# Substitutions in a minibinder against a putative crossover junction endodeoxyribonuclease

The target is a putative crossover junction endodeoxyribonuclease from a viral metagenome.

Target sequence: MNILSFDPALTTGWASLWHEMGEPIHIVSSGSFTLAKAGFGERMWDFSLRVGDLIILLKPTFVIAEEVTFAAKKGNHQVRRLHSGLRAIIALQTWKRRGMEANFMAASSARKTIGVGGGASKDEVAQHLKSMGLVEEQPVDWGNDNISDAIALGVALIKEIERDK

Starting binder sequence: EEDFDDEVKELLKELEDDDDRDLDETLELIIKLVSQLIEALEKTKDKKYKKYLFRMIRRLAKAYGIVREKQREKAKQ

The two are predicted to dock like this:
Amino acid sequence: MNILSFDPALTTGWASLWHEMGEPIHIVSSGSFTLAKAGFGERMWDFSLRVGDLIILLKPTFVIAEEVTFAAKKGNHQVRRLHSGLRAIIALQTWKRRGMEANFMAASSARKTIGVGGGASKDEVAQHLKSMGLVEEQPVDWGNDNISDAIALGVALIKEIERDK
Amino acid sequence: EEDFDDEVKELLKELEDDDDRDLDETLELIIKLVSQLIEALEKTKDKKYKKYLFRMIRRLAKAYGIVREKQREKAKQ
Repeated sequence: MNILSFDPALTTGWASLWHEMGEPIHIVSSGSFTLAKAGFGERMWDFSLRVGDLIILLKPTFVIAEEVTFAAKKGNHQVRRLHSGLRAIIALQTWKRRGMEANFMAASSARKTIGVGGGASKDEVAQHLKSMGLVEEQPVDWGNDNISDAIALGVALIKEIERDK
Repeated sequence: EEDFDDEVKELLKELEDDDDRDLDETLELIIKLVSQLIEALEKTKDKKYKKYLFRMIRRLAKAYGIVREKQREKAKQ
């Protein structure tokens, strides 16, 4: 299975994972991008192009992104609109390019699924991921929390799919 | 089992040496090559060949980013 995972924000982390039953999970590529300062519509357009590019290029079998929780955020309406918009764009691009629904998972659920506590720090998540025997096909910037969080979501989805079989 | 080495190396060298190419055509070529690599990856069970295919996808994904950066720079002019 070919997973494309996103940690959507103004600086978005992403990861492309490859996994076959009985084999280690491969991190094929990963990275991050930052939306330049601009109006809301221009930022949504830029995000749409970047997400669409990755889906077109990598042709994922599954797409996953972090679910947003508004109750835990210091949110004004603009922040909530931004994060909801980014998730809507991921769903739209996934449907348009692959004919499927995107998956969404809370960060705490992903952390529990990969074997850390739901309240684990970002450093604890990164250290745990590095201990899991993931095969890095190119060096991962583990110091970039956005990338680590994207990888955690993708690994969590793989584990859920395998559990349900 | 198809060998992509020379085609990928030539494309990467051309990106470093020449700014006068059609960037849209280059993106389409990269997308086509990655699509072929993914299809090969789905069909093979040879672990050595899979590792080769992952390496080629990595290199082409990097090339894709380079072409997009060039497009953004041209749009500023």

All structures and binding effects here are computed, and none has been tested experimentally.

## R72I

Problem. Binder R72, on helix 3, lies near the like-charged target R50. Is R72I predicted to be neutral relative to the parent, the best design so far?

Solution. No, it is predicted to be detrimental and is dropped. I72 only grazes target L49. Removing a repulsion might be expected to help, so the contacts leave this loss unexplained.

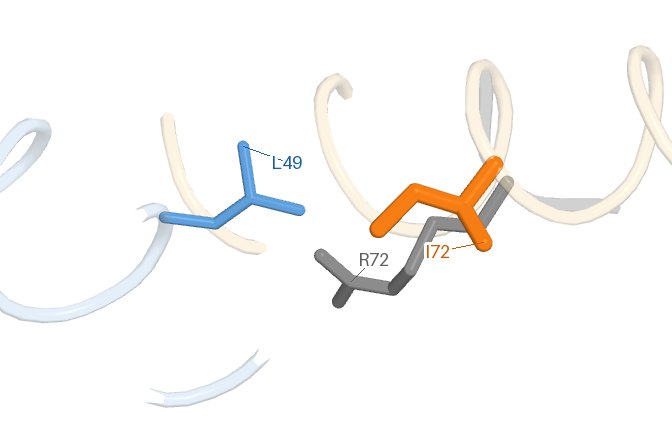
R72I near target L49, with the old binder overlaid on the new pose, the old side chain gray, the new one orange and target residues blue. Each close-up shows one of several predicted models, with close polar atoms joined by dashes; the text goes by what most predictions agree on, which may be fewer bonds.

## Y64F

Problem. Binder Y64, on helix 3, rests against the target's helical D53 and L57 and hydrogen-bonds to D53. Is the Y64F variant predicted to bind worse than the parent?

Solution. No, it is predicted to bind better and becomes the parent. F64 loses the hydrogen bond but still meets both residues. The hydroxyl may cost more to strip of water than its bond repays.

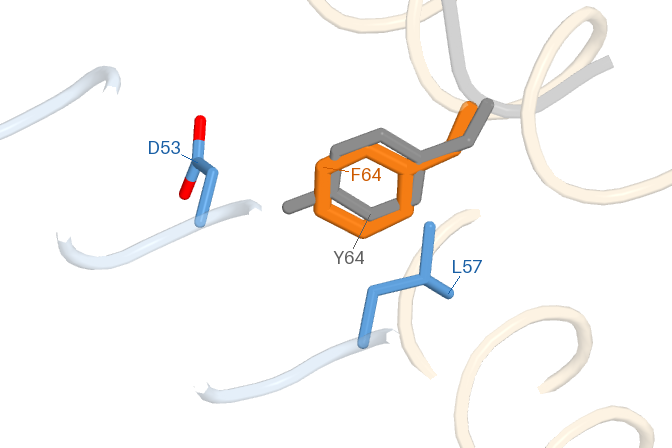
Y64F with target D53 and L57.

## R68Q

Problem. Binder R68, on helix 3, lies against target D53 and forms a salt bridge with it. Does the modeled binder attach better after R68Q?

Solution. No, it is predicted to attach less well, and R68 stays. Q68 touches and hydrogen-bonds to D53, but a neutral amide seems a poor replacement for a charge pair. Elsewhere, binder E69 and R72 gain salt bridges to target R50 and D46, while binder K51 loses one to target E137.

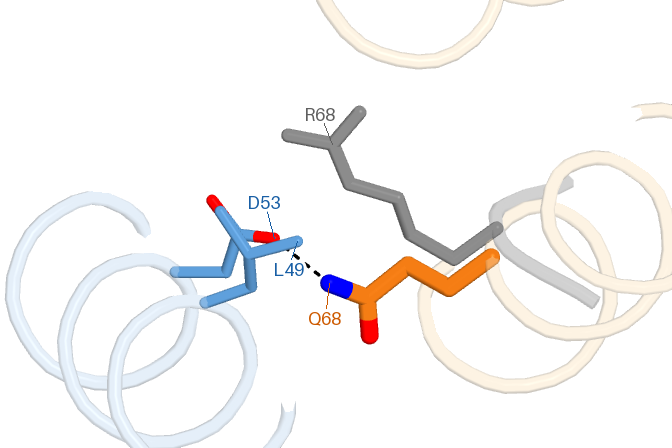
R68Q with target L49 and D53.

## R68Y

Problem. An aromatic ring now replaces binder R68, the salt-bridge partner of target D53. Is R68Y expected to hold the target more firmly than the parent does?

Solution. No, less firmly in the model, so it is set aside. Y68 contacts target R50 and D53 and hydrogen-bonds to the R50 backbone. The other salt bridges shift as with R68Q. Again, new contacts apparently cannot make up for the missing positive charge.

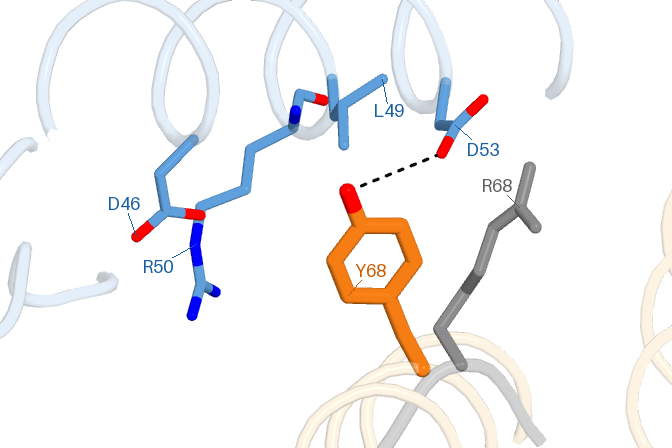
R68Y with target D46, L49, R50 and D53.

## I38N

Problem. Binder I38, on helix 2, sits against target W18 and L58. Is the I38N variant a weaker or stronger predicted partner?

Solution. Much weaker, it appears, and I38 stays. N38 only brushes target N2, W18 and L58, and binder K51 loses its bridge to target E137. A polar amide probably suits this hydrophobic patch poorly.

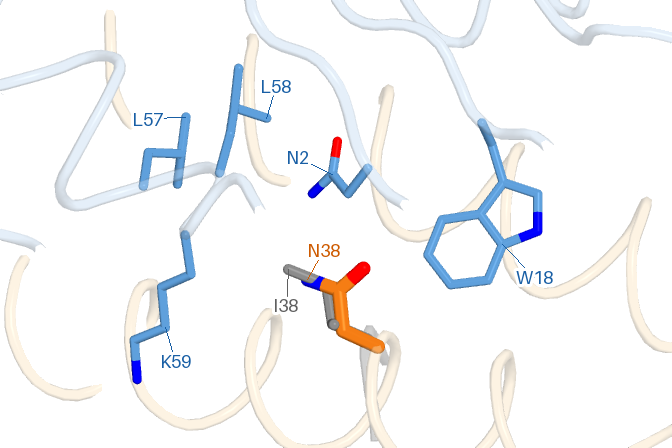
I38N with target N2, W18, L57, L58 and K59.

## L41W

Problem. Binder L41, on helix 2, contacts W18 on a target strand. Is L41W neutral for predicted binding?

Solution. No, it is predicted to be highly detrimental and is discarded. The variant cannot be placed reliably on the target, so its contacts are unknown. The large indole may simply not fit.

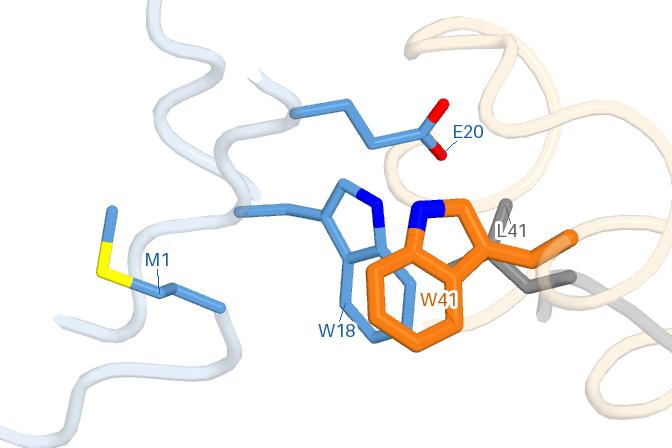
L41W near target M1, W18 and E20, with the variant overlaid on the parent's pose.

## K47L

Problem. Binder K47, on helix 3, forms a salt bridge with E23 in a target loop. Is the K47L variant expected to bind worse than the parent?

Solution. No, the predictions are comparable, and the parent stands. L47 hardly reaches E23, but binder K50 picks up a salt bridge to it, which may compensate.

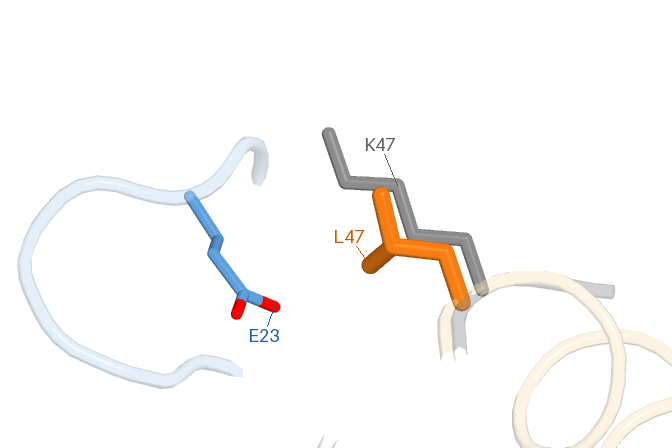
K47L with target E23.

## R68D

Problem. R68D reverses the charge of the binder residue paired with target D53. Is the binder predicted to attach better than before?

Solution. No, far less well in the model, and R68 is retained. D68 puts a negative charge beside D53. Binder R72 gains a bridge to target D46, and binder K51 loses its bridge to target E137. Repulsion plausibly explains why this costs more than either neutral replacement.

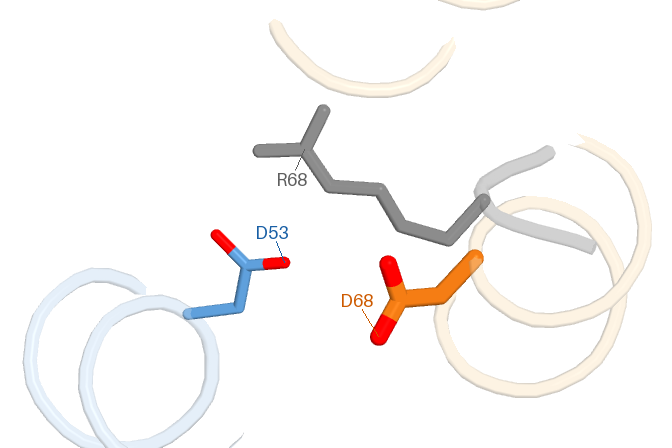
R68D with target D53.

## A61T

Problem. Binder A61, on helix 3, makes only faint contact with target L57. Is A61T expected to leave the target more firmly bound?

Solution. Yes, more firmly by prediction, and A61T joins Y64F in the parent. T61 now rests against L57, although binder R68 no longer nestles against target D53. The branched side chain probably fills space that alanine leaves empty.

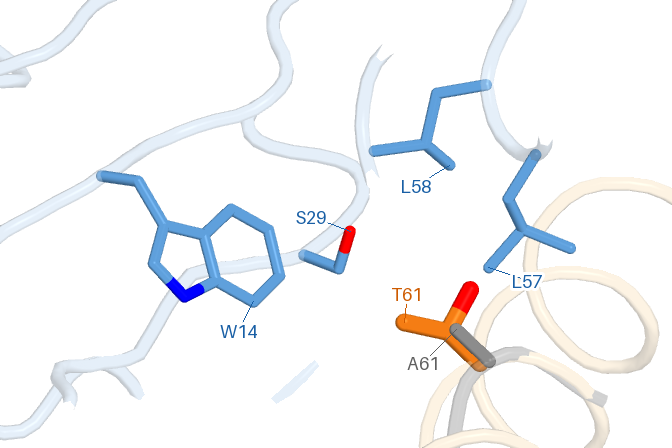
A61T with target W14, S29, L57 and L58.

## F54L

Problem. Binder F54, on helix 3, lies against target W18, H26, V28 and E137. Is the F54L variant a weaker or stronger predicted partner?

Solution. Apparently neither, so F54 stays. L54 reaches the same residues, suggesting that hydrophobic bulk suffices without a ring. Among other shifts, binder R58 gains a hydrogen bond to the target E137 backbone, and binder E42 loses contact with target W18.

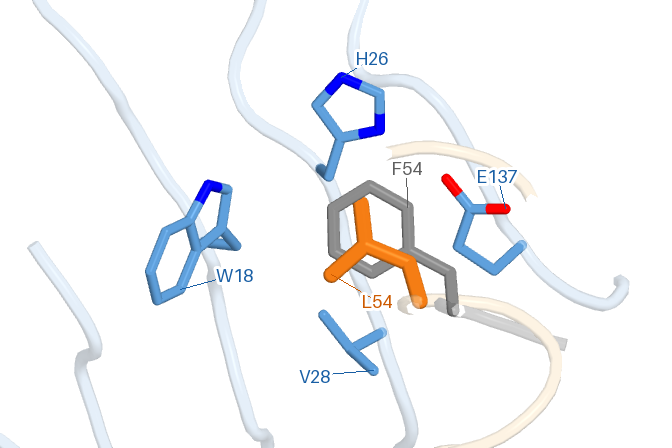
F54L with target W18, H26, V28 and E137.

## I31M

Problem. Binder I31, on helix 2, leans on I56 in the target helix. Is I31M a neutral change for modeled binding?

Solution. No, it is predicted to be very detrimental and is dropped. M31 only skims target I56 and L57, and binder S35 leaves target K59, though binder T61 and R68 gain contacts. Compact, branched isoleucine may fit here more snugly than flexible methionine.

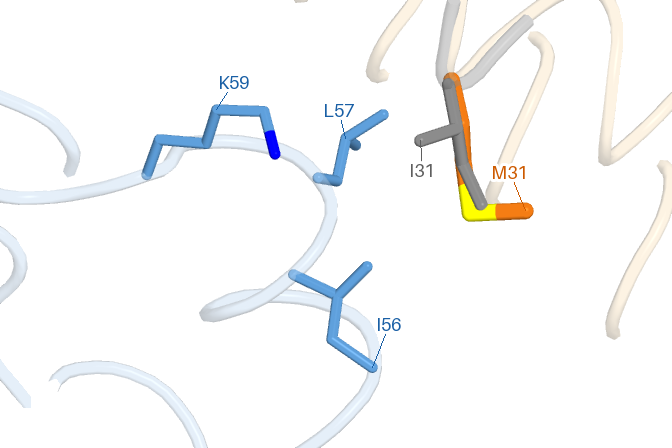
I31M with target I56, L57 and K59.

## L41A

Problem. L41A shortens binder L41, which touches target W18. Is this variant predicted to bind worse than the parent?

Solution. No, they are comparable in the model, and L41 remains. A41 still contacts W18. Taken with L41W, this suggests that the position needs little bulk and has limited room for more.

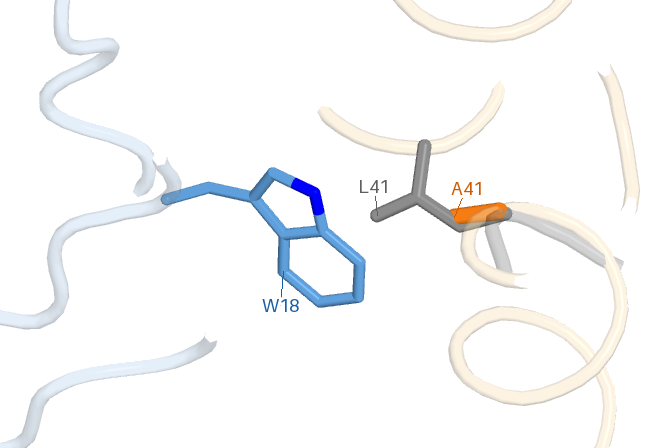
L41A with target W18.

## F64L

Problem. Binder F64 lies across target D53 and L57. Does the modeled binder attach better after F64L?

Solution. No, it is predicted to attach far less well, so F64 is kept. L64 meets the same residues, and small contact shifts elsewhere do not explain the drop. Since phenylalanine also outperforms tyrosine, a broad, nonpolar ring probably fits best.

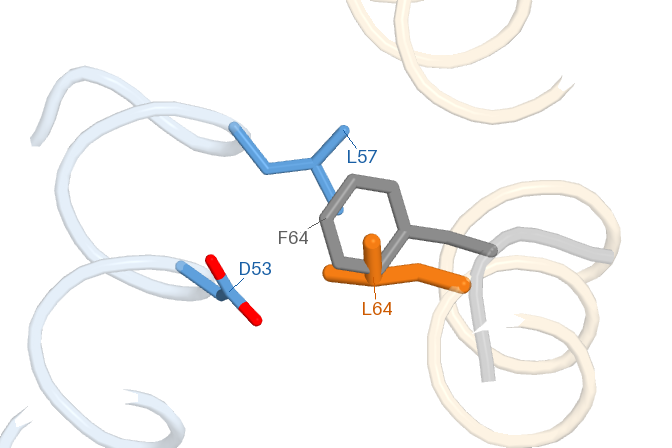
F64L with target D53 and L57.

## R58G

Problem. Binder R58, on helix 3, contacts Q138 in a target loop. Is R58G expected to hold the target more firmly than the parent does?

Solution. Yes, the predicted hold is firmer, and R58G is carried forward. G58 only grazes target V28, S29 and Q138. However, binder R55 gains a backbone hydrogen bond with Q138, and binder T61 now meets target W14 and S29, while binder S35 leaves target K59. Removing the long side chain may let helix 3 settle closer to the target strands.

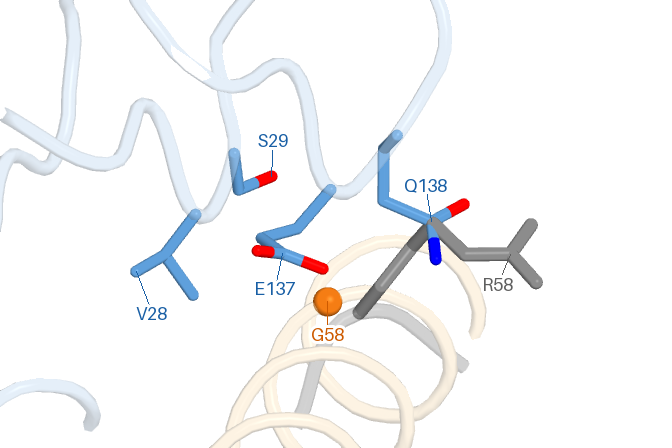
R58G with target V28, S29, E137 and Q138.

## I57S

Problem. Binder I57, on helix 3, rests on V28 in a target strand. Is the I57S variant a weaker or stronger predicted partner?

Solution. Weaker, it appears, and I57 stays. S57 scarcely reaches V28, although binder S35 regains contact with target K59. Small, polar serine likely leaves the valine poorly covered.

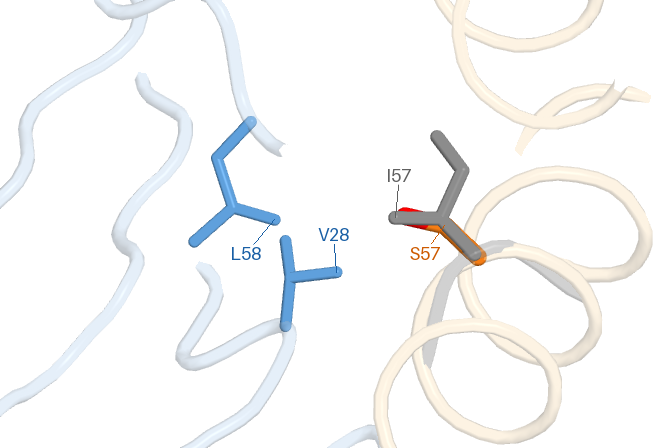
I57S with target V28 and L58.

## K51R

Problem. Binder K51, on helix 3, forms a salt bridge with target E137. Is K51R neutral for predicted binding?

Solution. Yes, it is predicted to be neutral, and the parent is unchanged. R51 keeps the bridge and also lies against E137. Either positive side chain seems to serve.

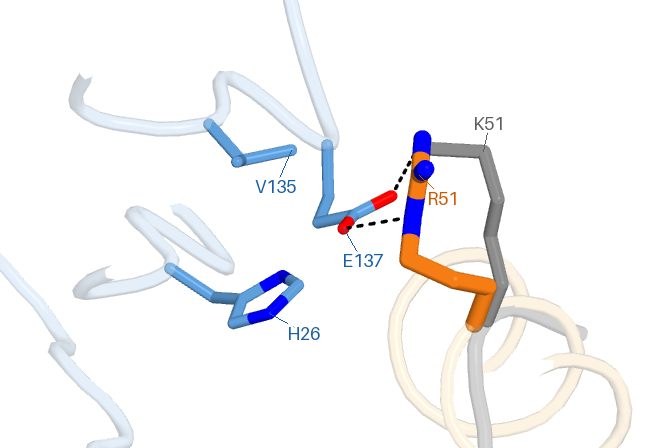
K51R with target H26, V135 and E137.

## I38L

Problem. In the current parent, binder I38 contacts target W18, L58 and K59. Is the I38L variant expected to bind worse?

Solution. No, the predictions are comparable, and I38 is retained. L38 loses W18 but keeps L58 and K59. Set beside I38N, this suggests that hydrophobicity matters more here than exact shape.

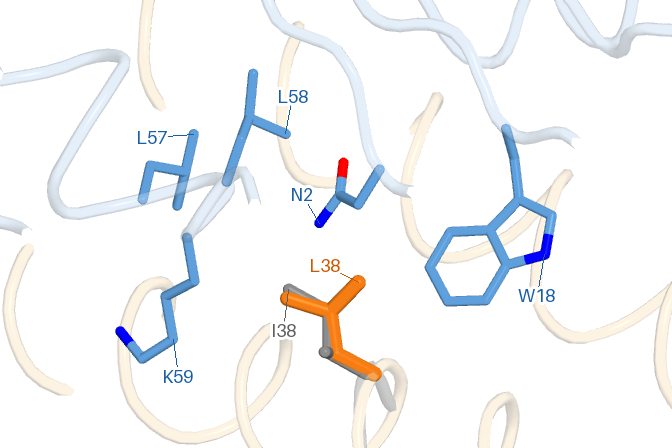
I38L with target N2, W18, L57, L58 and K59.

## The final design and what the target favors

The best design carries R58G + A61T + Y64F. It has a confidently modeled interface and is predicted to bind far better than the starting design.

Final binder sequence: EEDFDDEVKELLKELEDDDDRDLDETLELIIKLVSQLIEALEKTKDKKYKKYLFRMIGRLTKAFGIVREKQREKAKQ

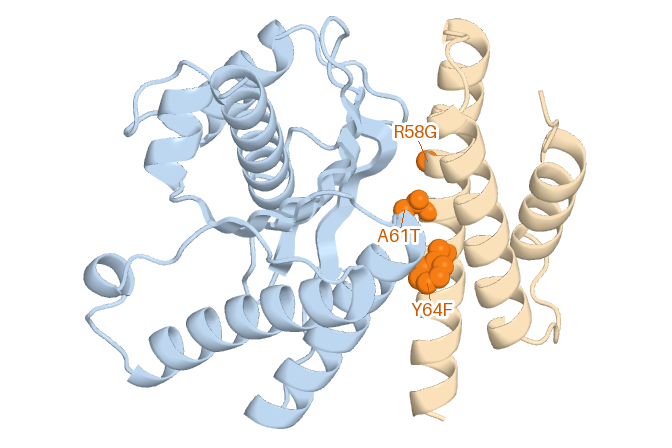
The final complex, with the target pale blue, the binder pale orange and the side chains changed by R58G + A61T + Y64F as orange spheres.

The predictions favor a largely hydrophobic face on binder helices 2 and 3. Against the target helix, they favor isoleucine at binder position 31 for I56, threonine at 61 for L57, and phenylalanine at 64 for D53 and L57. Toward the target strands and L58, isoleucine or leucine suits binder position 38, phenylalanine or leucine suits 54, and isoleucine suits 57. Position 41 accepts leucine or alanine, and glycine is preferred to arginine at 58.

Among the charges, the predictions favor binder R68 opposite target D53. Lysine and arginine do equally well at binder position 51 opposite target E137, while binder K47 appears dispensable. Binder R72 fares better than isoleucine despite lying near target R50.

The models argue against small polar residues at binder positions 38 and 57, methionine at 31, tryptophan at 41, leucine at 64, and removing or, above all, reversing the positive charge at 68.